Changing a minibinder against a DUF1330 domain-containing protein

The binder covers a patch where a helical stretch meets strands and loops on its target, a DUF1330 domain-containing protein from Pseudomonadota. This surface mixes nonpolar side chains with charged ones and exposed backbone.

Target sequence: MAAYFLGEFTVNRPENMGAYRSRVEATISEHEGVFLHRGLGEVEVVEGSIGEHPFKVLLQFPTMEKLRGWYYSGEYQEIIGNRLDNADGNAMFMDGV

Starting binder, 86 residues: SKLEKKLEATEQKILIAMYEYDDFTDEKTVKSAFAKVVKDDPEMQELLKKILDAYFAGKISLEQLFEAIRKAFEKYKARQLAKEAQ

Folding the sequences together gives this model.
């Protein structure tokens, strides 16, 4: 059963996010994750409002175990501070069907 | 204000583009993304184009590209706010 990470972020200091930017994709792929949407993808809001953070990220993993394995991995946790210090936002895990 | 919120949204699109295109290897895609962000200001479009041309010609580093873009947007924002104040 696939699992999804949905993040929404406001980027404050992209020039300081080099470590995160250069390494995050490898941490995701090491756990068989893929990007389904990233921040330069178009987002069209058709009803109401969808959060207040414009940078949307959608990742898919083969299982919730793989998604949690990625998020809590040493290699991802080593770089997460670089994002947390330079962007604001929210993230959640969602089961697939 | 309405203008300030619009400028904040524009700034965020610029910052997202700076994050997403950190190696800036596809010149056409990068230029198109930045042109869309400032489509309502031909002078800003021209300035961003000059900065990007310098980067892809190897005249400035990626770090200098980011600094130049940020400075260019600050000038753009100041012009827009000055127009509103008149």
């Amino acid at each position: 059963m696939a699992a999804y990470f949905l993040g929404e972020f406001t980027v404050n200091r992209p020039e300081n996010m080099g470590a995160y930017r250069s390494r995050v994709e490898a941490t995701i792929s090491e756990h068989e994750g893929v990007f389904l949407h990233r921040g330069l993808g178009e987002v069209e809001v058709v009803e109401g409002s969808i959060g207040e953070h414009p940078f949307k990220v959608l990742l898919q993993f083969p299982t919730m175990e793989k998604l949690r394995g990625w998020y809590y991995s040493g290699e991802y946790q080593e770089i997460i501070g670089n994002r947390l210090d330079n962007a604001d936002g929210n993230a959640m895990f969602m089961d697939g069907v | 204000s309405k203008l300030e919120k619009k400028l904040e949204a524009t700034e965020q699109k610029i910052l997202i583009a700076m994050y997403e295109y950190d190696d800036f290897t596809d010149e056409k895609t990068v230029k198109s993304a930045f042109a869309k962000v400032v489509k309502d200001d031909p002078e800003m479009q021209e300035l961003l184009k000059k900065i990007l041309d310098a980067y892809f010609a190897g005249k400035i580093s990626l770090e200098q590209l980011f600094e130049a873009i940020r400075k260019a947007f600050e000038k753009y924002k100041a012009r827009q706010l000055a127009k509103e104040a008149q």

Every structure and every effect of a sequence change described here comes from computational prediction, and none is measured. Each round alters the parent sequence, meaning the best design so far, and a change carries forward only where stated.

1. Binder E20, in helix 1, forms a salt bridge with target R38, hydrogen bonds to the backbone of target G39 and rests against G39 and F55. Is E20A expected to raise or lower affinity? It is expected to lower it sharply. The binder can no longer be placed confidently on the target, probably because alanine has neither the charge nor the reach for those polar contacts.

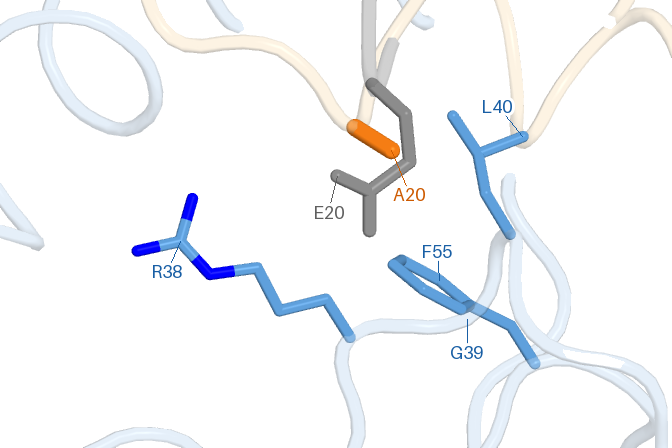
E20A near target R38, G39, L40 and F55, with the old side chain in gray, the new one in orange and target residues in blue. Only one of the repeated predictions is pictured each time, with dashes for its possible hydrogen bonds; a bond that most other predictions lack is treated as absent in the text.

2. In helix 1, binder Q12 touches target T10, V11 and P54 and hydrogen bonds to the V11 backbone, while binder Y19 lies against target M17, Y20, R21 and F55. Does combining Q12F with Y19F enhance binding? No, predicted binding falls steeply. No reliable bound arrangement emerges. Losing either the glutamine amide or the tyrosine hydroxyl could be responsible.

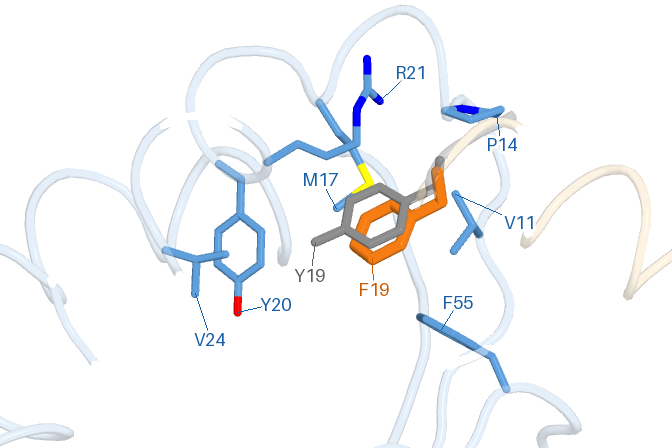
Y19F among target M17, Y20, R21, V24 and F55.

3. What would you anticipate from Q12N, which shortens the binder side chain that meets target T10, V11 and P54? Essentially no change in predicted binding. The asparagine keeps only target P54, which binder I16 now also touches, and binder L15 loses target V11. The hydrogen bond to V11 therefore seems dispensable.

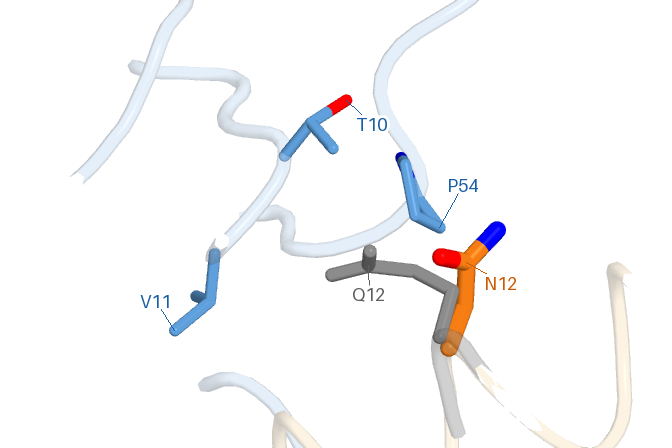
Q12N beside target T10, V11 and P54.

4. Binder D22 sits in the loop after helix 1, against target R21. Does D22Y reduce binding? No, it is predicted to increase it, and D22Y joins the parent sequence. The tyrosine keeps target R21 and also reaches target S22. Its broad ring probably covers this helical surface better than the short aspartate does.

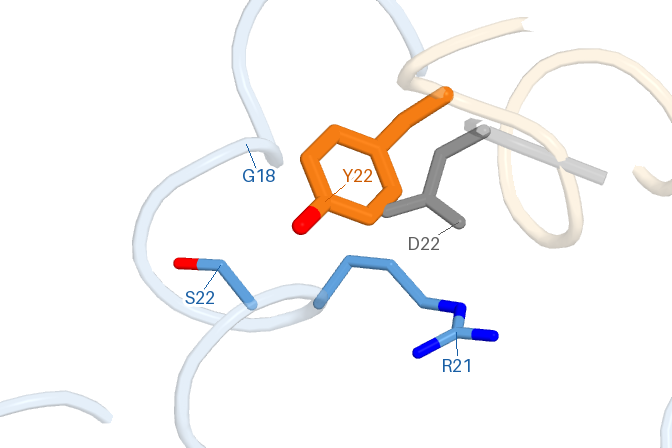
D22Y beside target G18, R21 and S22.

5. In helix 1, binder A17 grazes target L40. Binder E20 engages target R38 and G39, and its backbone now hydrogen bonds to target R21. Is A17G with E20D expected to strengthen or weaken affinity? It is expected to weaken it. Glycine still grazes L40, and aspartate keeps both arginines but loses G39. The shorter acid may lack reach, or glycine may loosen the helix, and this round cannot separate the two.

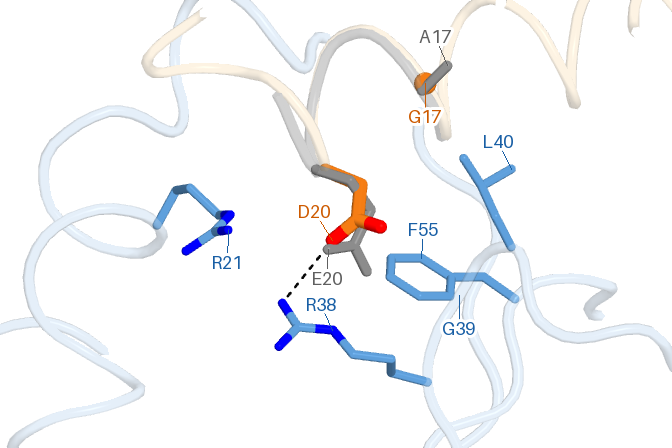
E20D and A17G near target R21, R38, G39, L40 and F55.

6. Binder E4, early in helix 1, has no lasting contact with the target. Does the E4K variant enhance binding? No, modelled binding is about the same. Lysine finds no steady partner either, which likely explains why reversing the charge matters so little.

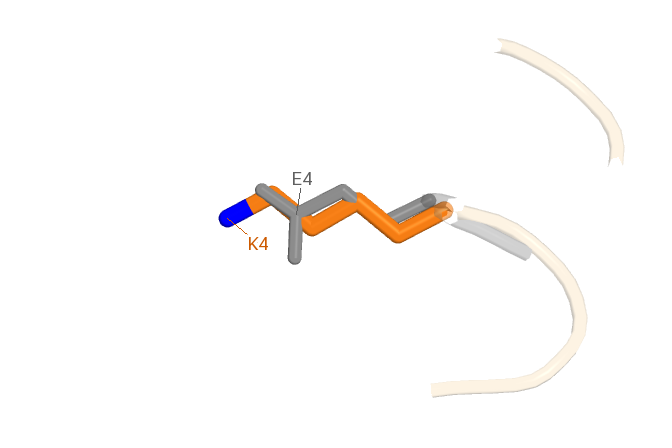
E4K, with no target residue near enough to draw.

7. What would you anticipate from Y19W, which enlarges the binder ring lying against target M17, Y20, R21 and F55? A large decline in predicted binding. Tryptophan keeps all those neighbours and adds a backbone hydrogen bond to target R21, so the contacts do not explain the result. The larger ring may simply fit the site less well.

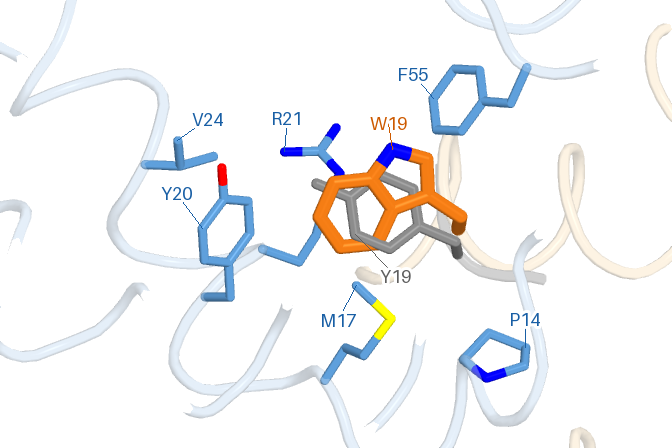
Y19W among target P14, M17, Y20, R21, V24 and F55.

8. Binder A33, in helix 2, only brushes target L40. Does A33I reduce binding? No, computed binding holds about level. Isoleucine also just brushes L40, suggesting that this position is too peripheral for the extra bulk to help.

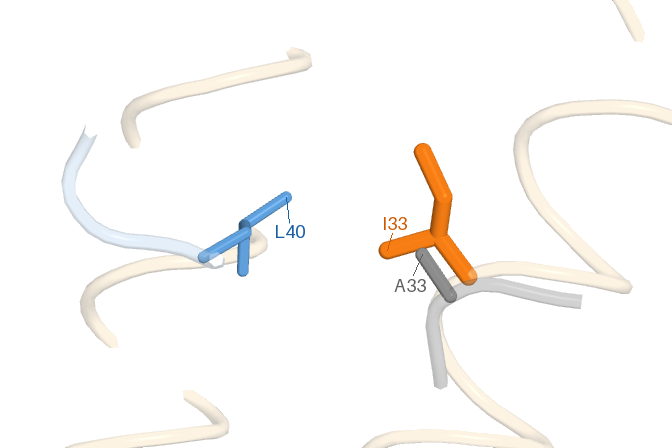
A33I near target L40.

9. Binder E20 engages target R21, R38 and G39. In helix 4, binder R70 hydrogen bonds to the backbone of target N12 and forms a salt bridge with target E15. Is E20M with R70S expected to enhance or reduce affinity? It is expected to reduce it greatly. The prediction settles on no clear placement. Both changes remove a charge paired with the target, and either or both could account for the loss.

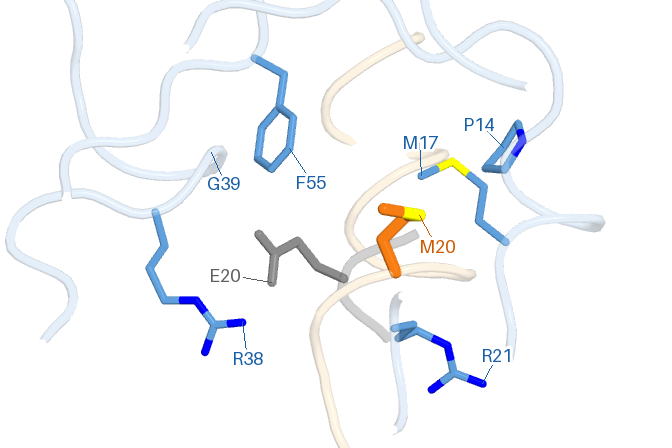
E20M with target M17, R21, R38, G39 and F55.

10. Does E20L alone, replacing the binder glutamate that meets target R21, R38 and G39, enhance binding? No, predicted binding is far weaker. The binder's position again becomes uncertain. Leucine fares like alanine, which suggests that nonpolar bulk cannot stand in for the carboxylate.

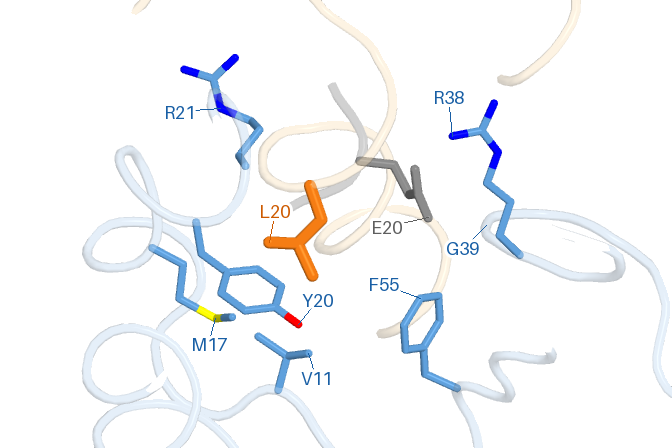
E20L with target M17, Y20, R21, R38, G39 and F55.

11. Binder F66, in helix 4, leans on target E15. If you tried F66E, what would you anticipate? A steep decline in modelled binding. No dependable complex is predicted. Losing the ring's packing is a likely cause, and placing an acid beside target E15 may add repulsion.

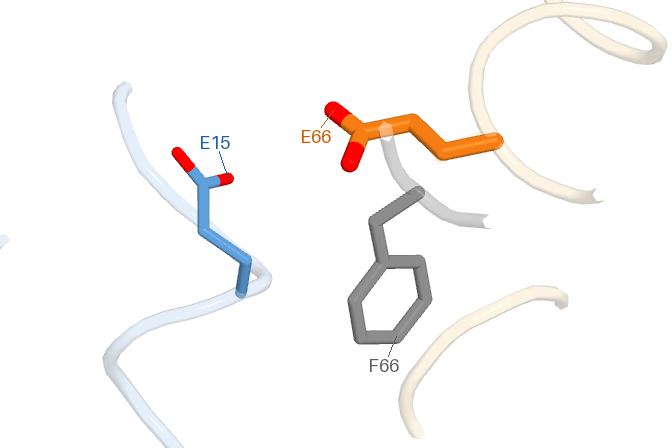
F66E beside target E15.

12. Binder L15, in helix 1, touches target V11 and P14, while binder F66 meets target E15. Does L15F with F66Y reduce binding? No, it is predicted to increase it, and both changes enter the parent sequence. Binder F15 keeps the leucine's contacts and adds target N12, while binder Y66 stays against target E15. Wider coverage by F15 is a plausible reason, but neither change can be credited alone.

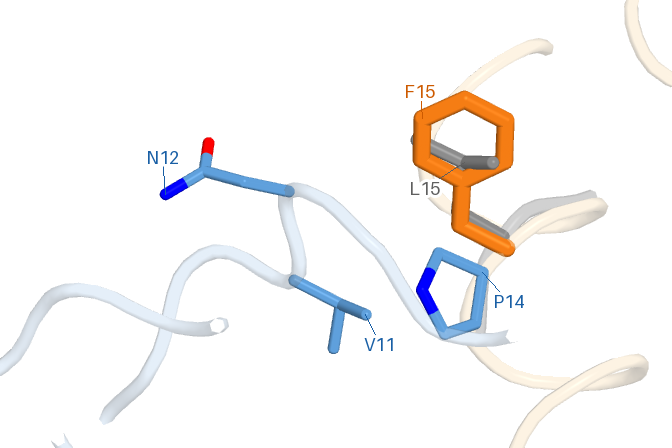
L15F beside target V11, N12 and P14.

13. Binder Q12 meets target T10, V11 and P54, and binder E20 now forms salt bridges with target R21 and R38 while still bonding to target G39. Is Q12K with E20Y expected to raise or lower affinity? It is expected to lower it severely. How the binder would sit is left unresolved. Loss of the glutamate fits the earlier rounds as an explanation, although the lysine may contribute.

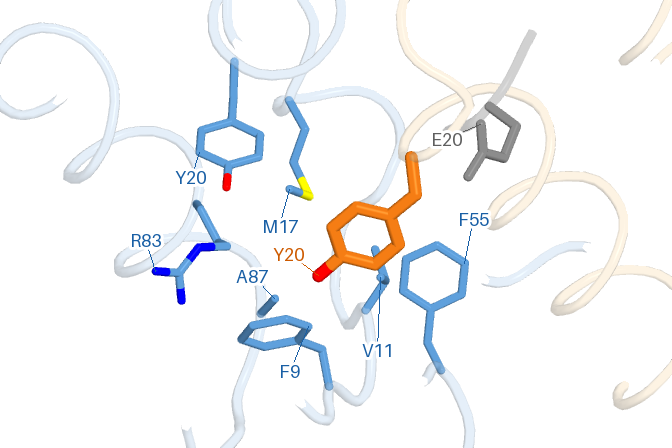
E20Y with target F9, V11, M17, Y20, F55, R83 and A87.

14. Binder Y66 rests its ring on target E15. Does the Y66K variant enhance binding? No, computed binding drops a long way. Despite its opposite charge, lysine makes no stable contact with E15 or any other target residue. Binder A17 now presses on target L40, but binder E20 loses its salt bridge to target R21 and its packing against target G39. With both an acid and a base faring badly, binder position 66 seems to need its ring.

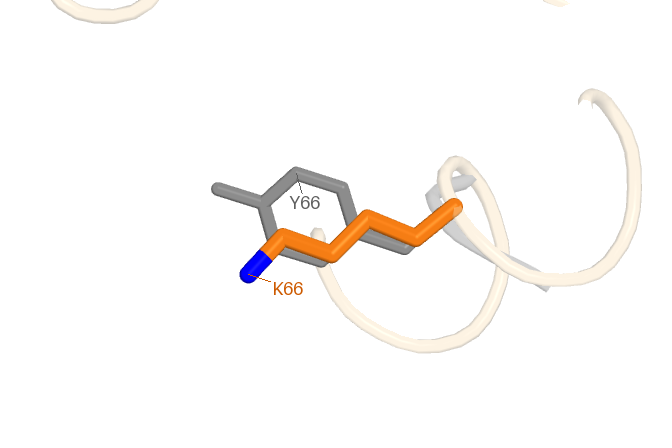
Y66K, with the old binder laid onto the new pose and no target residue near enough to draw.

15. Binder R70 bonds to the backbone of target N12 and pairs with target E15. What would you anticipate from R70K? An improvement in predicted binding, so R70K joins the parent sequence. Lysine gives up the N12 hydrogen bond but keeps the salt bridge and now also packs against E15. It may fit that glutamate more snugly than arginine does.

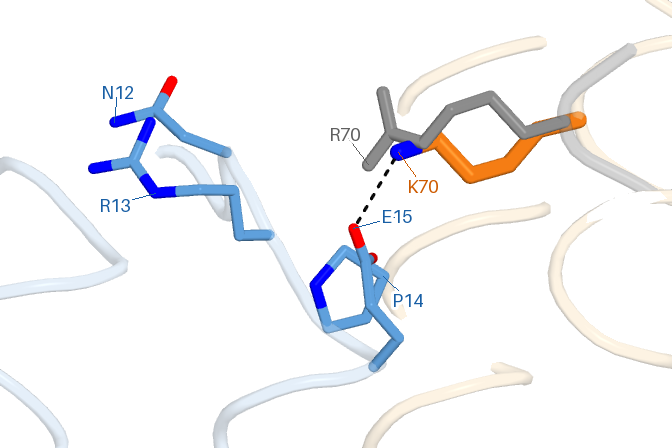
R70K beside target N12, R13, P14 and E15.

16. Binder M18, in helix 1, touches target P14, and binder Y66 touches target E15. Does M18A with Y66F reduce binding? Yes, it is predicted to reduce it. Alanine still meets P14, and phenylalanine meets both P14 and E15. Binder L62 gains contact with target E15, while binder K70 stops packing against it. The cost may lie in the smaller side chain at position 18, the missing hydroxyl at 66, or both.

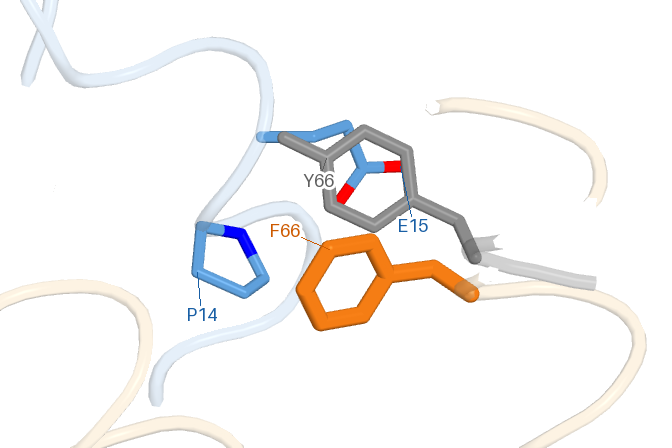
Y66F beside target P14 and E15, with the old binder laid onto the new pose.

The best design is the parent sequence from round 15. It carries L15F, D22Y, F66Y and R70K and is predicted to bind far better than the start, with a confidently modelled interface.

Final sequence: SKLEKKLEATEQKIFIAMYEYYDFTDEKTVKSAFAKVVKDDPEMQELLKKILDAYFAGKISLEQLYEAIKKAFEKYKARQLAKEAQ

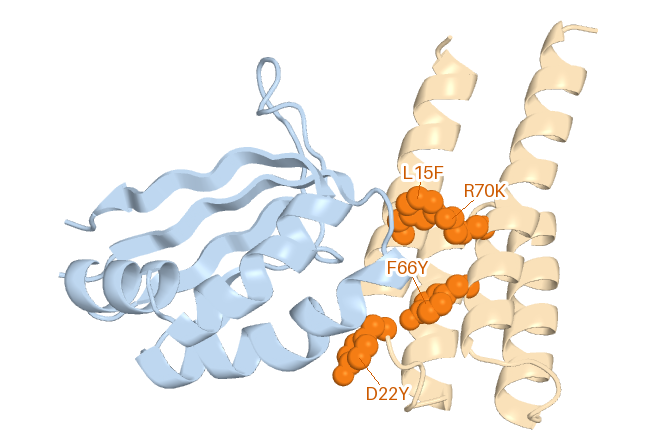
The whole final complex, with the target in pale blue, the binder in pale orange and the side chains changed by L15F, D22Y, F66Y and R70K as orange spheres.

What does this target want from a binder? The predictions favor an interface carried by helix 1, with support from the following loop and helix 4. They favor glutamate at binder position 20, paired with target R21 and R38, and tyrosine at binder position 19, against target M17, Y20, R21 and F55. Tyrosine suits binder position 22, where it ends up covering target G18, R21 and S22. Facing target E15, they favor an aromatic ring at binder position 66 and lysine at 70. Binder F15, over target V11, N12 and P14, is favored together with binder Y66.

The predictions argue against uncharged replacements for binder E20, tryptophan at binder position 19 and a charge of either sign at 66. A17G with E20D and M18A with Y66F are also disfavored as pairs, as is Q12F with Y19F, more strongly. E4K, Q12N and A33I are tolerated but bring no predicted gain.